# Mutating a minibinder against a Flavobacterium DUF6452 family protein

Target sequence: MKKIILLLLISFSFLSCEKDDICDATTPTTPRLVIEFYDNSIATPTLKSVTNLKAVASGMSEGVVFNTALPVINPSRYLFNGNKIYLPLNPSATTTTFSLKYDFGSASENEDVVTYNYTTQEVYISRACGYKYLFNLTNTNSNILSVDSNNWIKNIIIAKPNLESENEVHIKMFF

Starting binder: QPESEEERERRFRLLREANERAINNEEDWQEFQELLRSGDLSVEALEELLRRIEERERRRREQQ

The predicted pose of the binder on its target:
């Protein structure tokens, strides 16, 4: 009887530990900045796809990964074609700067530099899931396009300043 | 008649101004969002929105 009770106590301990350590895959995570691209030549908002866009956050040597199925040695891993991108903001800072190179590697390659200023909210989820971070773009100077002689991005507007999910567009870029 | 470069720049300046001003007030922000959803980002629509924003800003100053 004493050995049976000990086995039951040990088994109970294992069951309790396993349940507490699970983070459900459907748990919301830290949202990335969602940017949608539009044609600047048309007054009615019309989606426009970028070509071979490379995005690099300041201080990073590796570009944003757009094609996770490709190996690190394949440059196409870091190149995007389409009209919507997801860029990670730094939750440990109040600013993130991106180099956005349109048509990377071609004769028509053009770099624009965009800086985002924001506040961060830390949200506890659970012991197993840890924390997520929400972002709020500041009311002033939140979205700064560095001016050069030939910007490919012609206009940027804030569509939603509160980054609470990736199911919504935060920024609209016109080119 | 296609939009001239000058007309396009004016439209974008108005859009940027409306966005920057509207973000500072909930009622103005709701109207800006409605304009975006409508798809009417013409100079006329943006100027009318800015006129309404300016009127609300004036009323708020008078309440101070």
């Amino acid at each position: 009887m004493k050995k049976i009770i000990l086995l039951l106590l040990i088994s109970f301990s294992f069951l309790s530990c396993e349940k507490d350590d699970i983070c459900d895959a459907t748990t919301p995570t830290t949202p990335r900045l969602v940017i949608e691209f539009y044609d600047n030549s048309i007054a009615t908002p019309t989606l426009k796809s970028v070509t071979n866009l490379k995005a690099v956050a300041s201080g990073m040597s590796e570009g944003v990964v757009f094609n996770t199925a490709l190996p690190v040695i394949n440059p196409s891993r870091y190149l995007f074609n389409g009209n919507k991108i997801y860029l990670p903001l730094n939750p440990s800072a109040t600013t993130t700067t991106f180099s956005l190179k349109y048509d990377f590697g071609s004769a028509s390659e053009n770099e624009d530099v965009v800086t985002y200023n924001y506040t961060t909210q830390e949200v506890y989820i659970s012991r197993a899931c840890g924390y997520k971070y929400l972002f709020n773009l500041t009311n002033t100077n939140s979205n700064i396009l560095s001016v050069d002689s030939n910007n490919w991005i012609k206009n940027i507007i804030i569509a939603k300043p509160n980054l609470e999910s990736e199911n919504e567009v935060h920024i609209k870029m016109f080119f | 008649q296609p939009e001239s470069e000058e007309e396009r720049e004016r439209r974008f300046r108005l859009l940027r101004e409306a966005n920057e001003r509207a973000i500072n007030n909930e009622e103005d922000w709701q109207e800006f969002q409605e304009l975006l959803r409508s798809g009417d980002l013409s100079v006329e629509a943006l100027e009318e929105l800015l006129r309404r924003i300016e009127e609300r800003e004036r009323r708020r100053r008078e309440q101070q």

None of these binders has been made or tested, so every structure and binding effect is a prediction.

## Step 1: F12W + L41Q

Honestly, the F12W + L41Q mutant looks like a predicted step backward from the reference, our best design so far and for now the starting binder. In the binder's first helix, F12 packs against target N40, N155 and F174, and its backbone hydrogen-bonds to N155. Tryptophan trades that bond for one to N40, while the binder's R11 loses its own bond to N40. In a binder loop, Q41 only grazes target P45, where leucine rested. Either mutation could be responsible.

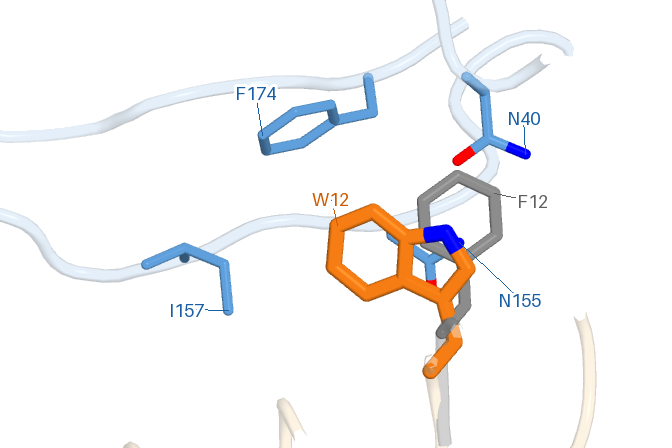
F12W beside target N40, N155, I157 and F174, with the old side chain gray, the new one orange and target residues blue. In every panel, a dashed line is a polar contact in that particular model; a bond that most other predictions lack is treated as absent in the text.

## Step 2: L15V + N24S

With L15V + N24S introduced, predicted affinity falls sharply, and no reliable binding pose emerges. The binder's L15 lies against target I157 and F174, whereas its N24 only brushes target N139. Valine may be too short for that hydrophobic patch, though the mutations aren't tested separately.

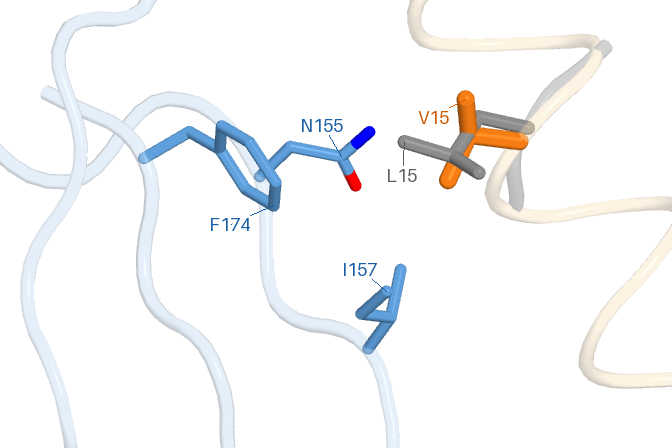
L15V, laid onto the earlier design's pose, with target N155, I157 and F174.

## Step 3: R16Q

For the R16Q variant, predicted binding deteriorates badly, leaving no dependable pose. R16, on the binder's first helix, hydrogen-bonds to target N155. Glutamine can form hydrogen bonds too, so arginine's reach or charge probably matters.

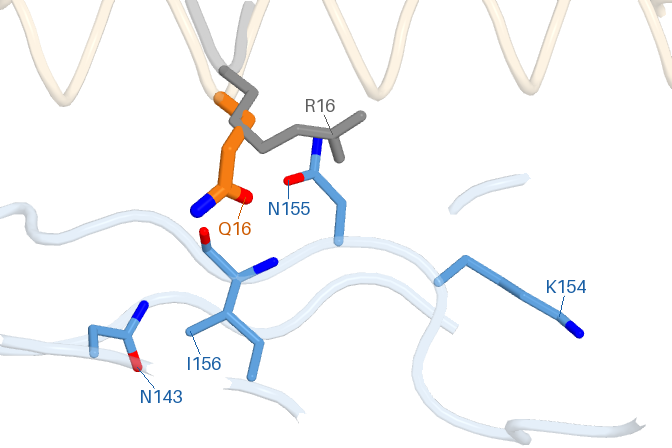
R16Q with target N143, K154, N155 and I156.

## Step 4: R11W + N24T

The R11W + N24T mutant looks like a step backward in predicted binding. The binder's R11 hydrogen-bonds to the backbone of target N40 and leans on target A43, but tryptophan finds no stable partner. Although T24 meets target T140, the binder shifts and loses hydrogen bonds at its F12 and Q33.

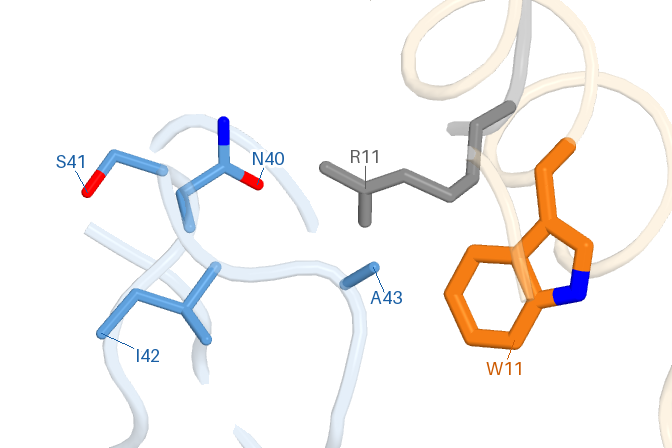
R11W with target N40, S41, I42 and A43.

## Step 5: R11S + G39D

With R11S + G39D in place, computed affinity drops steeply. Serine touches target I42 but gives up arginine's bond to N40, and the binder's loop residue 39 loses its faint contact with the target. The pose moves again, pulling binder L15 off target F174 and binder L36 off target I157.

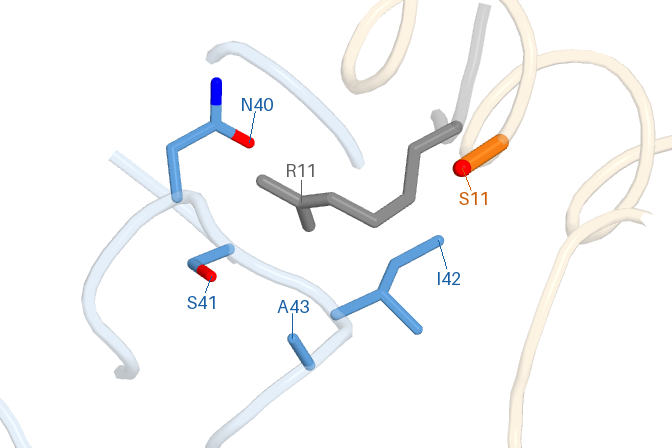
R11S with target N40, S41, I42 and A43.

## Step 6: I23L + L46T

For the I23L + L46T variant, binding is predicted to improve, making it the new reference. Leucine covers target I158 and P161 just as isoleucine did, and position 46, in the binder's third helix, has no lasting target contact either way. Binder L36 gains target A159, while binder L15 loses target F174. These contacts don't clearly explain the gain.

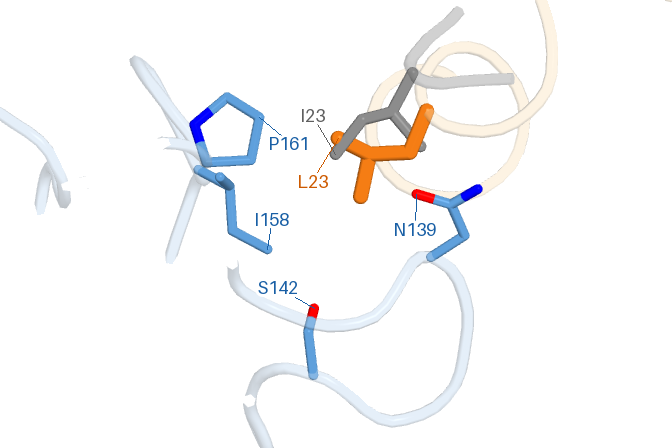
I23L with target N139, S142, I158 and P161.

## Step 7: F12M + A18L

Honestly, the modelled F12M + A18L mutant looks like a setback. Methionine keeps phenylalanine's contacts with target N40 and N155, including the hydrogen bond, and adds target K154. Binder position 18 makes no consistent contact as alanine or leucine. The contacts leave this decline unexplained.

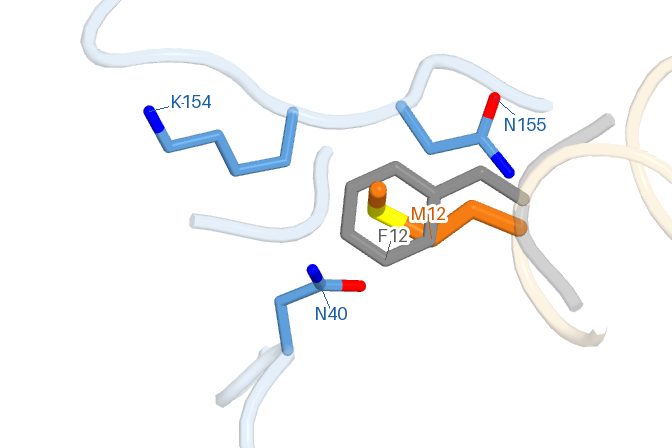
F12M with target N40, K154 and N155.

## Step 8: N24F + L41I

With N24F + L41I introduced, predicted affinity plunges and the pose becomes uncertain. Binder N24 only skims target N139, while binder L41 sits against target P45. A bulky ring might not fit at the first site, or a differently branched chain at the second.

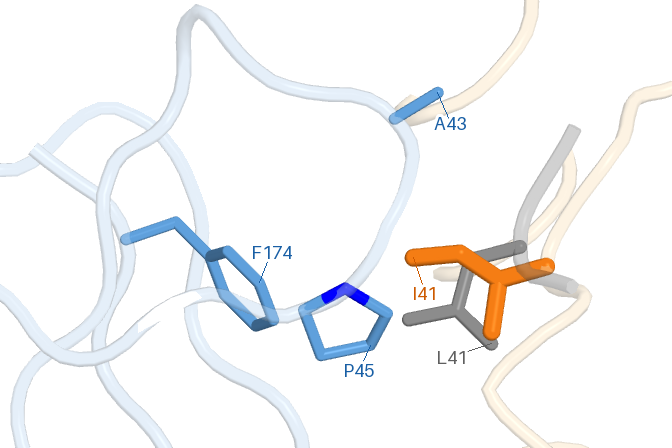
L41I with target A43, P45 and F174.

## Step 9: F12Y + F32Y

For the F12Y + F32Y variant, modelled binding deteriorates severely, with no convincing pose. F12 nestles against target N40 and N155, and F32, in the binder's second helix, against target I157. Each ring gains a hydroxyl, which may be costly to bury without a hydrogen-bond partner.

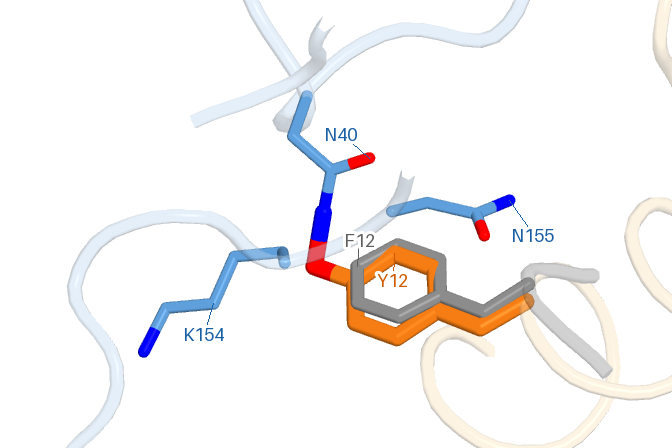
F12Y with target N40, K154 and N155.

## Step 10: F12M + E26P

The F12M + E26P mutant looks like a predicted improvement and becomes the reference. Methionine retains target N40 and N155 and also reaches F174. Binder position 26 has no persistent target contact, though proline might steady the start of the second helix. Since F12M also appears in step 7, the accompanying mutation seems to matter, and methionine alone can't take the credit.

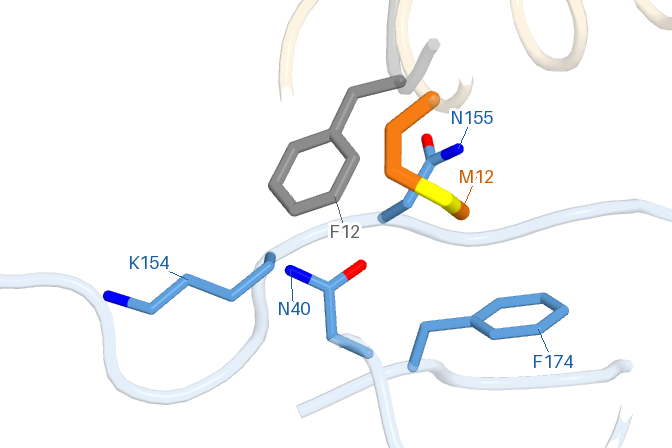
F12M with target N40, K154, N155 and F174.

## Step 11: W29M

With W29M introduced, predicted affinity rises, and this design takes over as the reference. Tryptophan spans target A159 and P161, whereas methionine keeps only A159. Meanwhile binder L36 regains target I157, so the slimmer, flexible side chain may let the second helix settle more snugly.

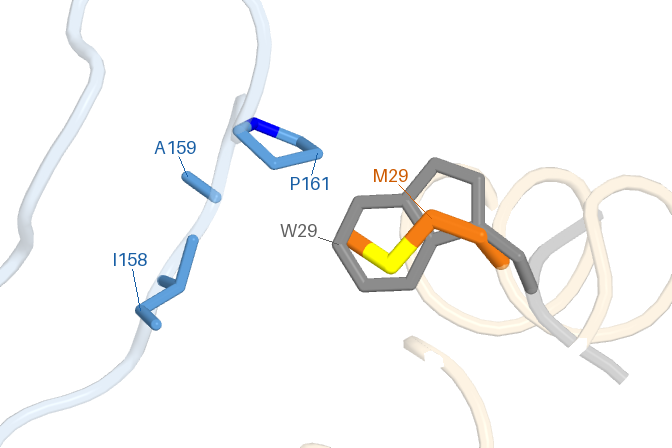
W29M with target I158, A159 and P161.

## Step 12: R11Y

For the R11Y variant, binding is expected to deteriorate sharply. Tyrosine keeps neither arginine's bond to target N40 nor its contact with A43. Binder M12 also loses target N40 and its bond to N155, suggesting that R11 helps hold this end of the helix in place.

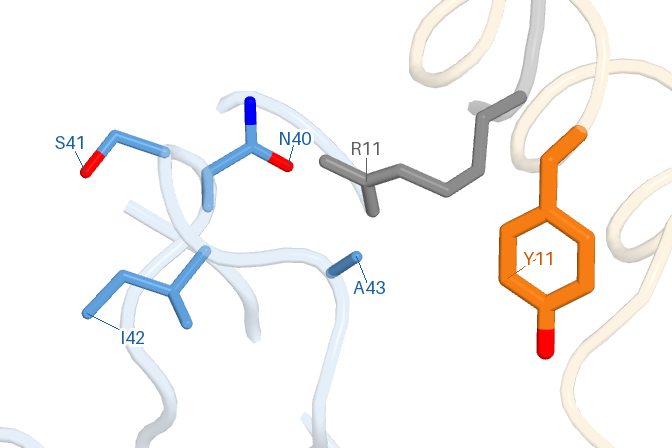
R11Y with target N40, S41, I42 and A43.

## Step 13: L23N

Honestly, L23N looks like a wash in the predictions, so the reference keeps leucine. Asparagine replaces firm packing on target I158 and P161 with glancing contacts there and nearby. This site apparently tolerates a polar side chain.

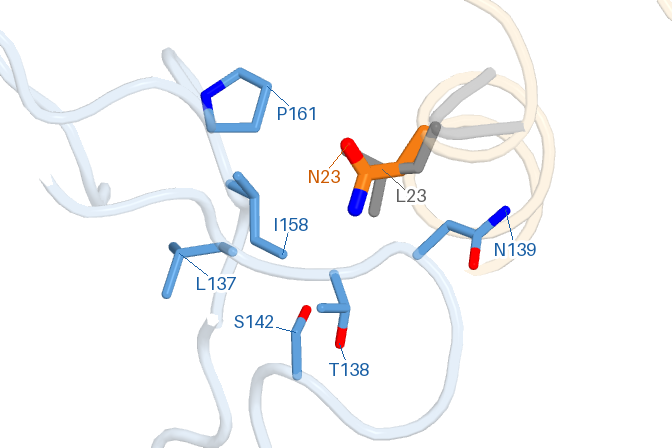
L23N with target L137, T138, N139, S142, I158 and P161.

## Step 14: L23V

With L23V introduced, computed affinity holds steady, and the reference stays put. Valine preserves the contacts with target I158 and P161 and adds T138, to no evident benefit.

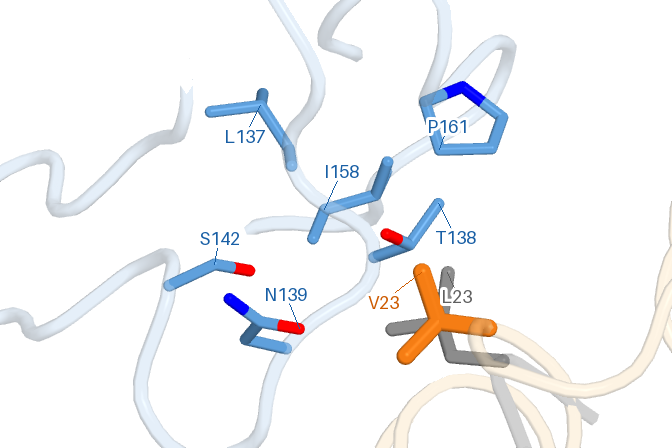
L23V with target L137, T138, N139, S142, I158 and P161.

## Step 15: R11D

For the R11D variant, predicted binding deteriorates. Aspartate touches target I42 but cannot donate arginine's hydrogen bond to the N40 backbone. Binder R8 picks up a bond to that backbone, evidently without making up the loss. Every replacement tried at position 11 gives up this link.

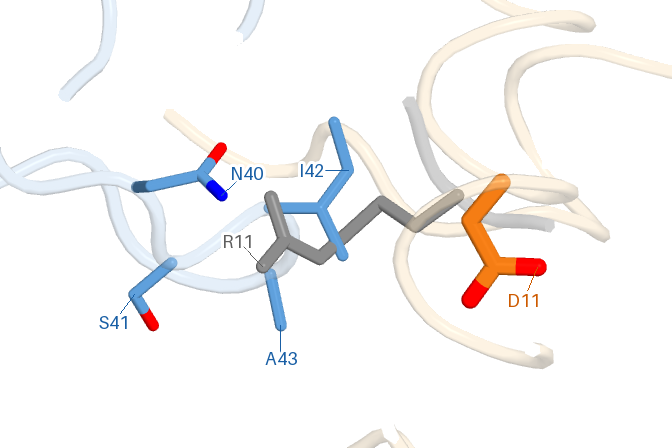
R11D with target N40, S41, I42 and A43.

## Step 16: E3S + M29Q

The E3S + M29Q mutant looks like a big step backward in modelled binding. Near the binder's N-terminus, serine loses glutamate's contact with target A43. Glutamine at 29 leaves target A159 for P161, and binder M12 loses target N40. A polar amide may suit A159 poorly, but E3S could contribute too.

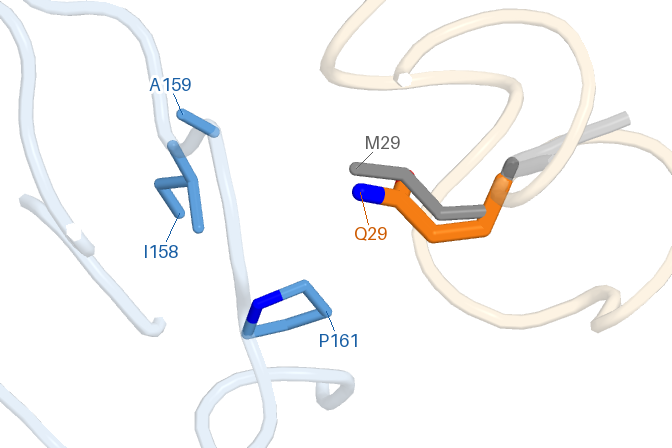
M29Q with target I158, A159 and P161.

## Step 17: L15F + Q33F

With L15F + Q33F in place, predicted affinity falls steeply, and no trustworthy pose remains. Binder L15 fits against target I157, where a ring might crowd the interface. Binder Q33 hydrogen-bonds to the backbone of target A159, which a phenylalanine side chain cannot do.

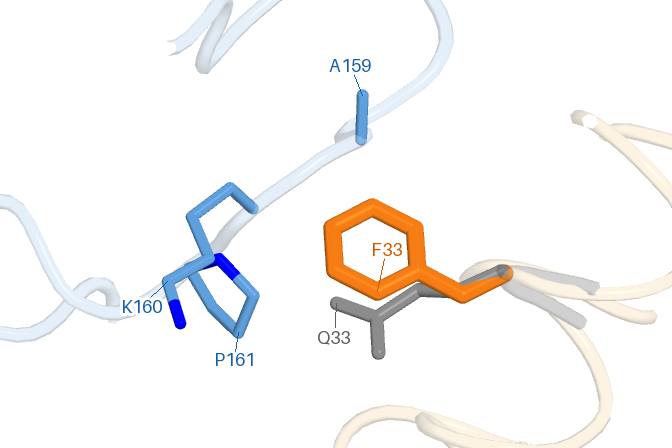
Q33F with target A159, K160 and P161.

## Step 18: N19V

For the N19V variant, computed binding deteriorates drastically, and the pose is unresolved. Binder N19 lies against target I157 and I158 and hydrogen-bonds to the I158 backbone. Valine has no amide to make that bond, so even beside two isoleucines, polarity seems essential.

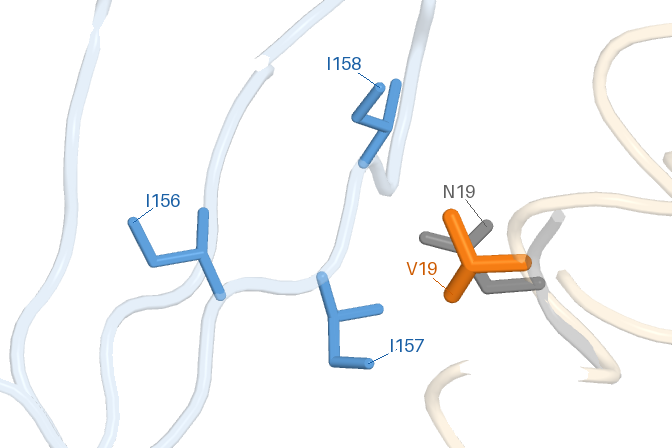
N19V, laid onto the earlier design's pose, with target I156, I157 and I158.

## Step 19: E3D + L36K

Honestly, the E3D + L36K mutant looks like a major predicted setback, without a credible pose. Binder E3 touches target A43, and binder L36 covers target I157 and A159. Placing a charge on that nonpolar patch is the likelier problem, though the shorter aspartate can't be ruled out.

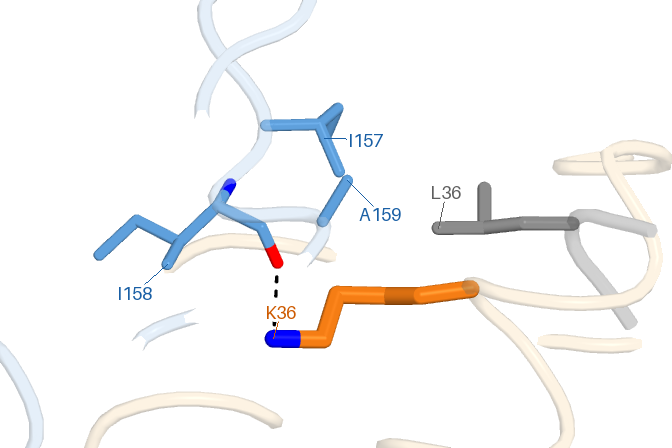
L36K with target I157, I158 and A159.

## What this target wants from a binder

The best design comes from step 11 and carries F12M + I23L + E26P + W29M + L46T. It is predicted to bind far better than the starting binder, with a confidently modelled interface.

Final binder: QPESEEERERRMRLLREANERALNNPEDMQEFQELLRSGDLSVEATEELLRRIEERERRRREQQ

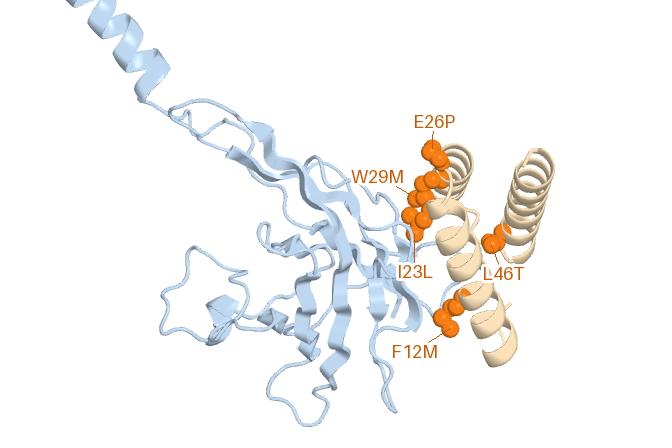
The final complex, with the target pale blue, the binder pale orange and side chains that differ from the start as orange spheres.

The predictions favor a binder that combines hydrogen bonds with compact hydrophobic packing, mostly along target residues 154 to 161. Single mutations make the strongest case for keeping binder R11, R16 and N19, which bond to target N40, N155 and I158 respectively. Binder Q33 adds a bond to target A159, though it is only tested in a pair.

Around target I157 and A159, the models favor nonpolar side chains: binder L15, F32 and L36, with methionine preferred over tryptophan at 29. Binder M12 suits target N40 and N155 when accompanied by P26, and binder L41 covers target P45. Position 23 is forgiving, accepting leucine, valine or asparagine.

The changes to avoid are those that remove the hydrogen-bonding side chains. Paired mutations also caution, less conclusively, against larger rings at binder position 12, resizing L15, and adding polarity or charge at 29, 32, 36 or 41.